Q: A loop methionine lies in this site on the ABC transporter ATPase from Ornithobacterium rhinotracheale, facing a 63-residue helical minibinder.

Target: MISEYFTTFPPEARLWIFMGERSFSPEEEKFIDEKLNNFLPEWNAHGKEMKAEFKILYHQFIVLVADESFTVASGCSIDSLTRVFKSLEQDLNLKLTNRMLIPFKADDKIETLTLKAFSQAVKNKEISSETIVFDNSVANLQDFRQKWELPLAQSWAKKFL

Starting binder: NEEEEYAFMDMLDEAFTSDDKEIILALQRYIITEIAQASGERKEMLEFILDAHLYLYKQWMNR

Structure prediction before any mutation:
């Protein structure tokens, strides 16, 4: 399923993941889709257009990929990406950049907890070694396909066990 | 020592919420310094905290 996304991009393509603090409503997903589709054609670095695509996954993640073989992202292009996501946060009244939330699957839904709460949930056996955990720190398409979602025992978070 | 472990997790939350690179890296250096002075289970706990810092730093760098 993950392998079906971004098929026209190379494995080294740069990737960003933004995560809602809660799941998106269908209306919020439509708003995100419209705003990003308006933004991406104007997104450029060094005066050149960036080849980029995005997907909304699990009703809670926005995954954006850019093929840097044409144009490498610059500080200015990353600033404009940051600004559009800050604008989305304001428009939706919803945080998309809380780096301290650990996402995992619970009963076909995405749940998030702080580091401390996650650690407590694992120790209380509310989260098991087989629970799927997400690594939003993946930064290229190859790592996204291989490492973004894994059982806890095989994930970046395995030491919580 | 769960109390100390949780205290470090709170420090990570505070540092990354600040969005200040100098604060984030200062905390990293502090953790590394504590690892160098630690042994046994405390050292293993601190190495775990460092792994969490590196995870968060990767996300922070990719913003």
């Amino acid at each position: 399923m993950i392998s079906e996304y971004f098929t026209t991009f190379p494995p080294e393509a740069r990737l960003w993941i933004f995560m809602g603090e809660r799941s998106f409503s269908p209306e919020e997903e439509k708003f995100i889709d419209e705003k990003l589709n308006n933004f991406l054609p104007e997104w450029n670095a060094h005066g050149k257009e960036m080849k980029a695509e995005f997907k909304i996954l699990y009703h809670q993640f926005i995954v954006l990929v850019a093929d840097e073989s044409f144009t490498v992202a610059s500080g200015c292009s990353i600033d404009s990406l940051t600004r559009v996501f800050k604008s989305l946060e304001q428009d939706l009244n919803l945080k998309l950049t809380n780096r301290m939330l650990i996402p995992f699957k619970a009963d076909d839904k995405i749940e998030t907890l702080t580091l401390k709460a996650f650690s407590q949930a694992v120790k209380n056996k509310e989260i098991s070694s087989e629970t799927i955990v997400f690594d939003n720190s993946v930064a290229n398409l190859q790592d996204f396909r291989q490492k973004w979602e894994l059982p806890l025992a095989q994930s970046w978070a395995k030491k919580f066990l | 020592n769960e109390e100390e472990e949780y205290a470090f997790m709170d420090m990570l939350d505070e540092a990354f919420t600040s969005d200040d690179k100098e604060i984030i890296l200062a905390l990293q250096r502090y953790i590394i310094t504590e690892i160098a002075q630690a042994s046994g289970e405390r050292k293993e706990m601190l190495e775990f905290i460092l792994d969490a810092h590196l995870y968060l730093y990767k996300q922070w760098m990719n913003r």

How are substitutions judged?

A: Each round is compared with the baseline, the best design so far. Structures and outcomes alike are computed, with no experimental confirmation.

Q: Binder Y6 rests on target K116 and Q120, and binder L12 on target L115. Does Y6N with L12I improve predicted recognition?

A: Yes, it improves, and both enter the baseline. N6 keeps only K116, I12 keeps L115, and binder D13 gains a hydrogen bond to the L115 backbone. Isoleucine may seat helix 1 better, but neither substitution is tested alone.

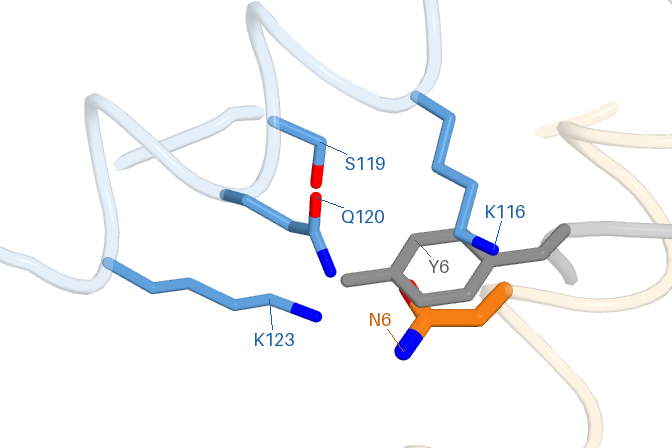
Y6N near target K116 and Q120, with the old side chain gray, the new orange and target residues blue. These views use one predicted model apiece and draw its polar contacts as dashes; the description keeps to bonds found in a majority of the models.

Q: Binder I12 touches target L115, and binder D13 hydrogen-bonds to the target backbone at L115 and K116. Does I12F with D13M leave predicted affinity intact?

A: No, it drops sharply, and the binder has no reliable placement. Methionine cannot replace those hydrogen bonds, and phenylalanine may crowd L115.

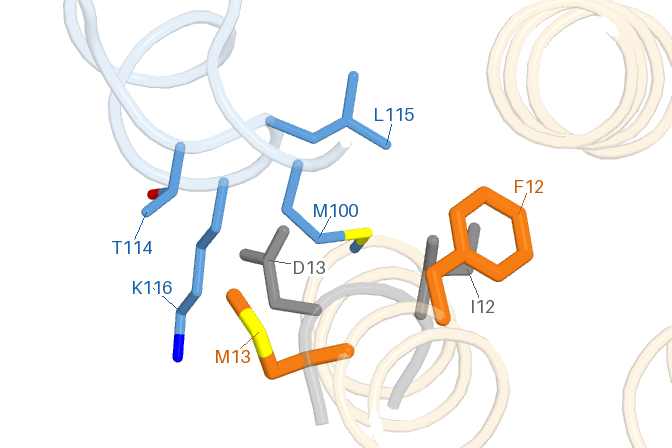
I12F and D13M near target T114, L115 and K116.

Q: Binder E5 forms a salt bridge with target K123, while binder D19 has no lasting contact. What does E5D with D19E do to binding?

A: It greatly impairs predicted binding, leaving the complex uncertain. Aspartate may fall short of K123, though the contacts hardly explain so large a loss.

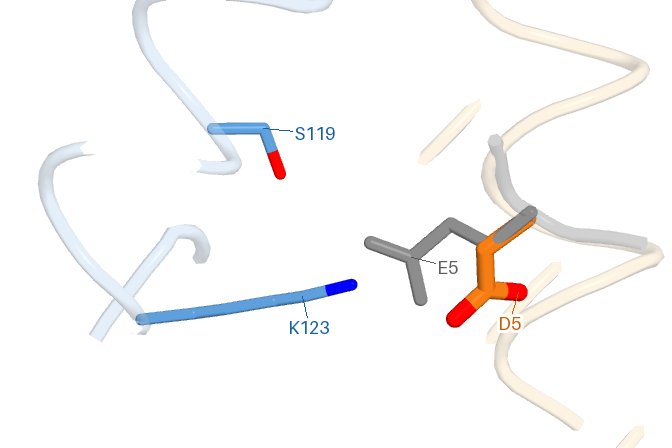
E5D near target S119 and K123.

Q: Binder Y55 lies against target D135 and W156, and binder R63 against target T97. Does Y55F with R63P help or hurt?

A: Neither, in the prediction, so the baseline stays. F55 keeps both partners, suggesting that the ring matters more than its hydroxyl. P63 only grazes target W16, F18 and R99.

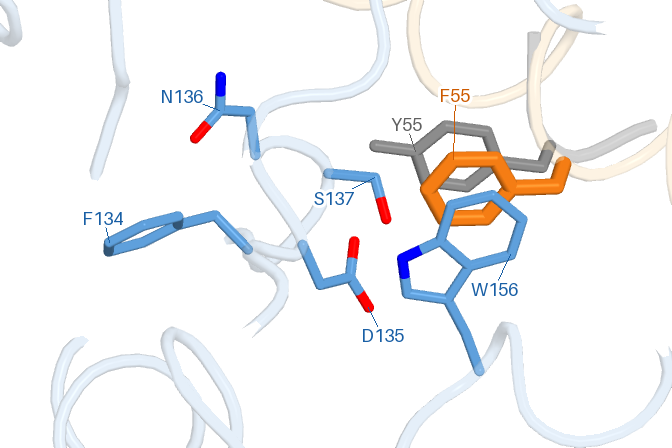
Y55F near target D135 and W156.

Q: Binder E2 brushes target K123, and binder F48 rests on target K159 and F160. Tighter or looser after E2Y with F48Q?

A: Far looser, by prediction, with no dependable pose. Polar glutamine probably replaces the ring poorly against F160, although E2Y may contribute.

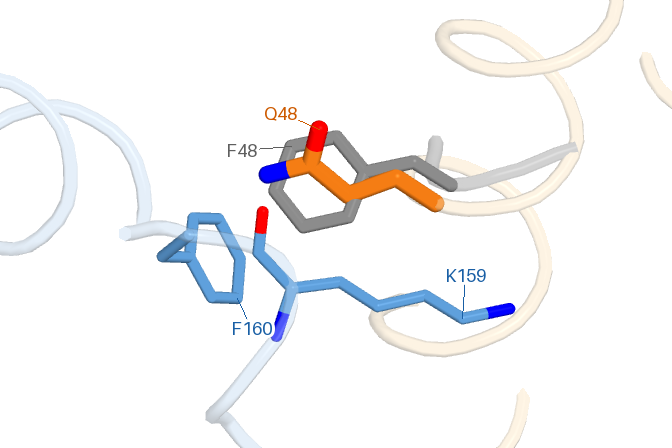
F48Q near target K159 and F160.

Q: Binder N6 touches target K116. Binder Q59 meets target N136 and S137, hydrogen-bonding to the latter's backbone. With N6Y and Q59M, does the binder become less sticky?

A: No, it is predicted to be far stickier, and both carry forward. The restored Y6 spans target K116, S119 and Q120, while M59 keeps N136 and S137 and adds target M100, the loop methionine. Broader nonpolar packing at either position could outweigh the lost hydrogen bond.

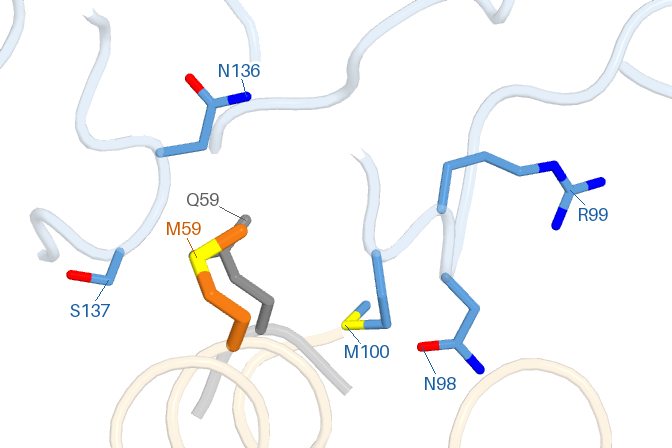
Q59M near target M100, N136 and S137.

Q: Binder D13 sits against target T114 and L115, still bonded to the backbone, and binder D19 remains free. Does D13T with D19N improve recognition?

A: No, predicted recognition worsens greatly. T13 only skims target M100, and N19 target R99. Losing a carboxylate suited to the backbone amides at the start of a target helix is a plausible cause.

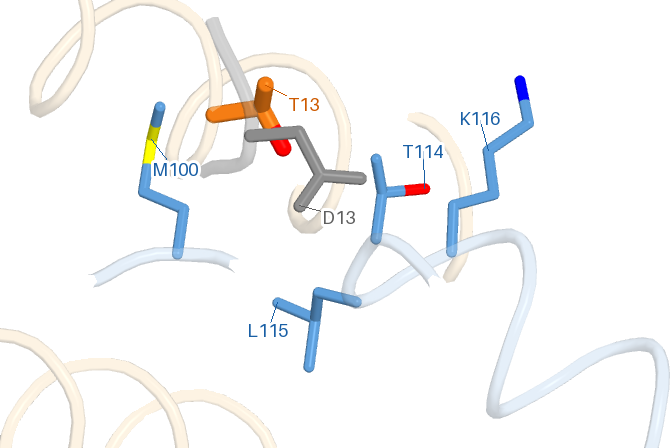
D13T near target M100, L115 and K116.

Q: Binder D51 pairs with target K159, binder M59 covers target M100, N136 and S137, and binder N62 has no regular partner. Do D51Q, M59N and N62H leave predicted affinity intact?

A: No, it falls steeply, and no convincing complex forms. Removing both a salt bridge and nonpolar packing may be responsible.

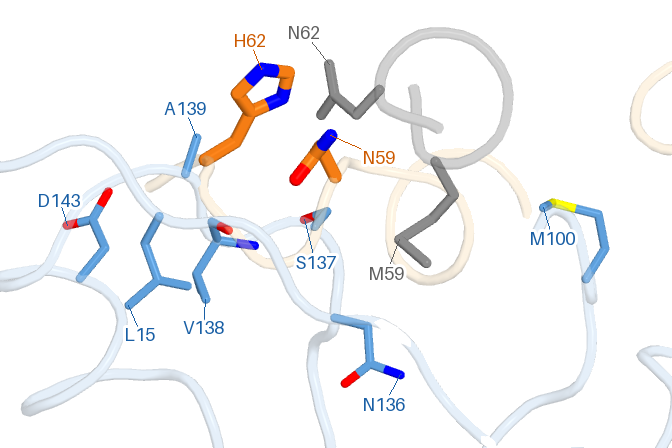
M59N and N62H, overlaid on the baseline pose, near target M100, N136 and S137.

Q: Binder M9 lies across target L115, K116 and S119. Binder F48 meets target K159 and F160, and binder W60 target M100. Explain what M9Q, F48M and W60R do together.

A: They severely impair predicted binding, and the pose is unresolved. Two hydrophobic side chains turn polar and another loses its ring, so any of them could matter.

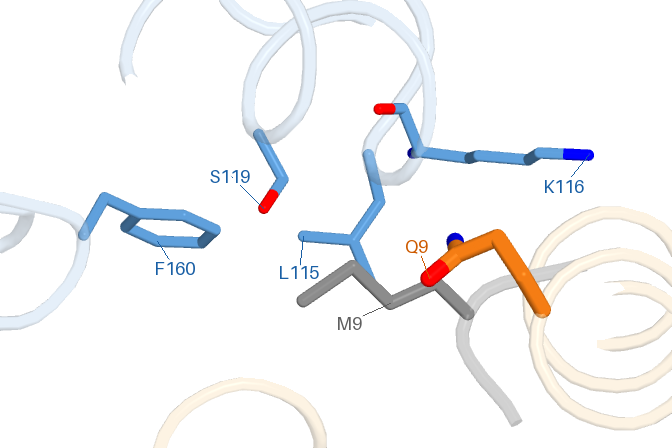
M9Q, overlaid on the baseline pose, near target L115, K116 and S119.

Q: Binder Y6 and M9 share the target helix that carries K116 and S119. Does Y6E with M9Y help or hurt?

A: It hurts badly in the prediction, with no trustworthy placement. Glutamate lacks the ring's broad face, and tyrosine may not fit where flexible methionine does.

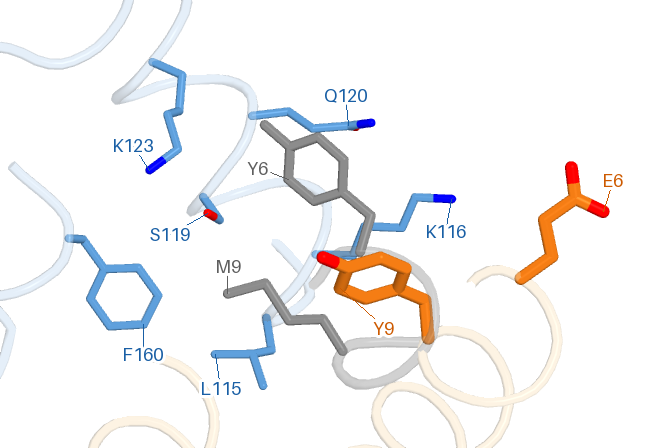
Y6E and M9Y, overlaid on the baseline pose, near target L115, K116, S119 and Q120.

Q: Binder Y6 covers target K116, S119 and Q120, and binder L56 touches target M100 and L115. Tighter or looser after Y6H with L56F?

A: Much looser, as modelled, and the pose is uncertain. Histidine might cover the helix poorly, or phenylalanine might crowd its neighbours. This round cannot separate them.

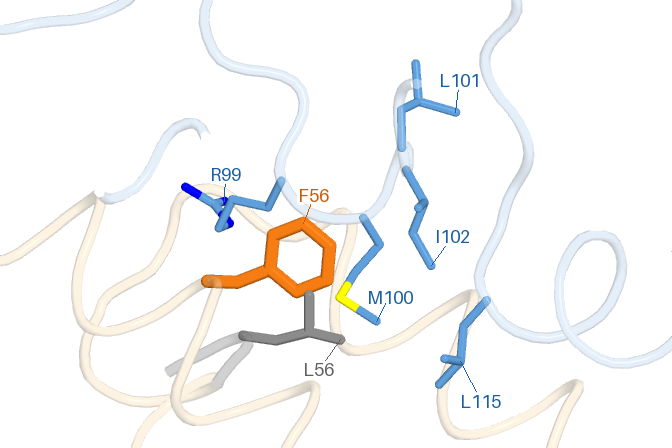
L56F near target M100, I102 and L115.

Q: Binder Y6 has those same partners, while binder Y55 hydrogen-bonds to target D135 and leans on target W156. Do Y6Q and Y55K make the binder less sticky?

A: Yes, far less sticky by prediction, with no settled pose. Losing aromatic packing on both contacting helices is the likely reason.

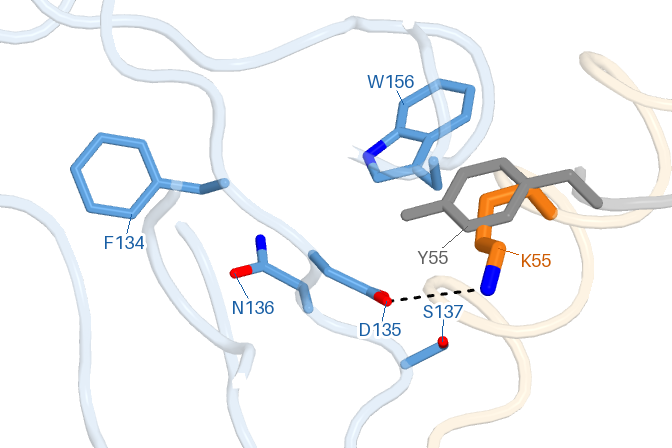
Y55K near target D135 and W156.

Q: Binder E5 now only brushes target S119 and K123, binder L56 meets target M100 and L115, and binder R63 has no stable partner. Do E5K, L56F and R63F improve recognition?

A: Yes, predicted recognition improves, and all three join the baseline. F56 adds target I102, F63 settles on target W16, F18 and R99, and K5 just grazes S119. Binder D13 loosens its hold on the target. The new rings probably bury more hydrophobic surface, though neither is isolated. Since F56 fits here, Y6H looks the likelier cause of the earlier loss.

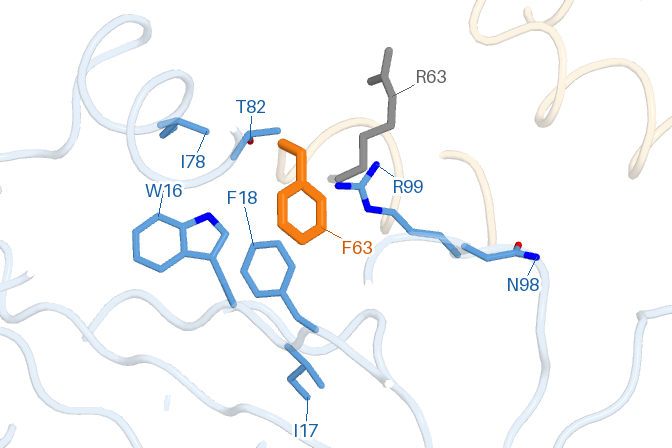
R63F near target W16, F18 and R99.

Q: Binder I12 touches target L115, binder D13 skims target M100 and T114, and binder F48 meets target K159 and F160. Do I12D, D13V and F48W leave predicted affinity intact?

A: No, it drops. W48 keeps both partners and adds a hydrogen bond to the K159 backbone, but D12 and V13 make only glancing contact. A charge beside hydrophobic L115 may be the main cost.

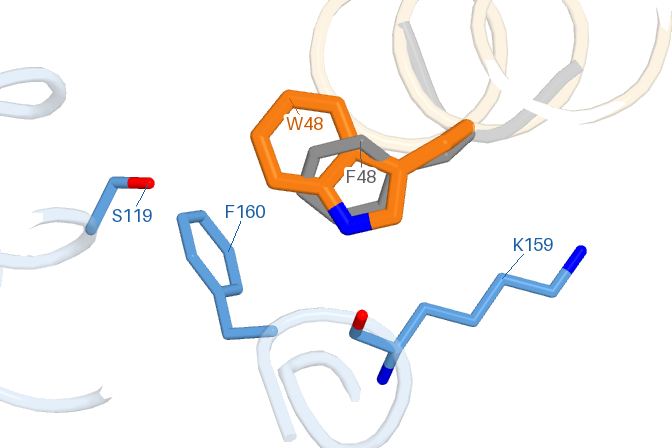
F48W near target K159 and F160.

Q: Binder K5 grazes target S119, binder I31 in helix 2 has no lasting contact, and binder N62 now hydrogen-bonds with target R14, L15 and W16. What do K5E, I31L and N62Q do to binding?

A: They leave predicted binding about unchanged, and the baseline stays. E5 pairs with target K123, L31 remains uninvolved, and Q62 bonds instead to the target backbone at S137. Gains and losses may cancel.

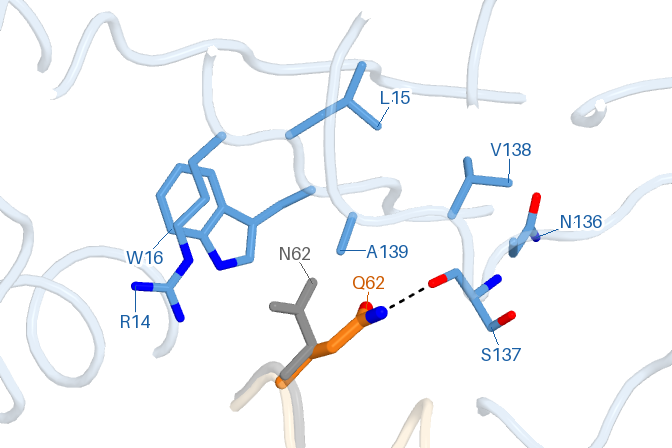
N62Q near target R14, L15, W16 and S137.

Q: Binder D51 forms a salt bridge with target K159, and binder F63 rests on target W16, F18 and R99. Does D51E with F63Q help or hurt?

A: It hurts predicted binding. E51 keeps the salt bridge, but Q63 trades the ring's packing for a hydrogen bond to the target backbone at I17, and binder N62 loses its bonds to target R14 and L15. That points toward F63Q without isolating it.

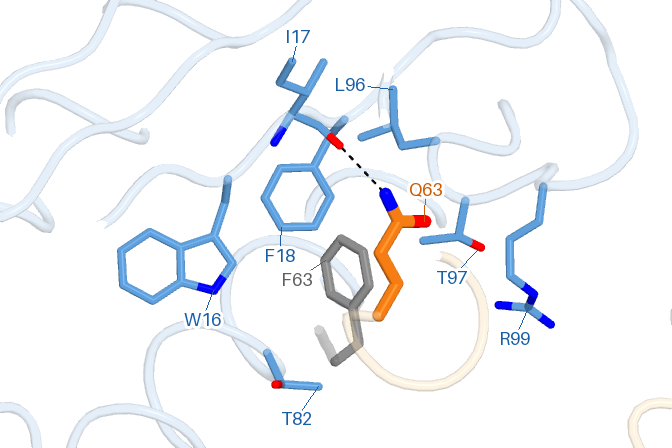
F63Q near target W16, I17, F18 and R99.

Q: Which design ranks highest overall?

A: The one carrying E5K, L12I, L56F, Q59M and R63F. It is predicted to bind far better than the start, with a confidently modelled interface.

Final binder: NEEEKYAFMDMIDEAFTSDDKEIILALQRYIITEIAQASGERKEMLEFILDAHLYFYKMWMNF

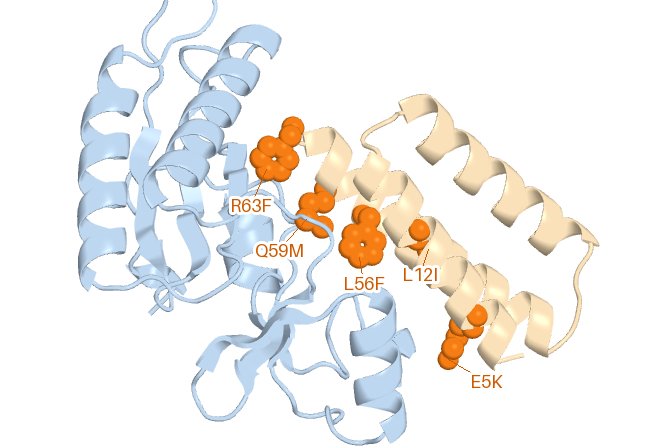
The final complex, with the target pale blue, the binder pale orange and side chains that differ from the start as orange spheres.

Q: What does this target want from a binder?

A: The predictions favor hydrophobic packing from two helices, though grouped substitutions make each preference an inference. On binder helix 1, they favor aromatic Y6, flexible M9 and branched I12 against the target helix from L115 to Q120. On binder helix 3, they favor rings at 48 for target K159 and F160, at 55 for target W156, and at 56 for target M100, I102 and L115. Methionine suits position 59 beside target R99 and N136, and a terminal ring at 63 suits target W16 and F18.

They also favor keeping binder D13 and an acid at 51 for target K159, while position 5 accepts glutamate or lysine. The main thing to avoid is trading hydrophobic packing for polar or charged side chains, even where a new hydrogen bond appears.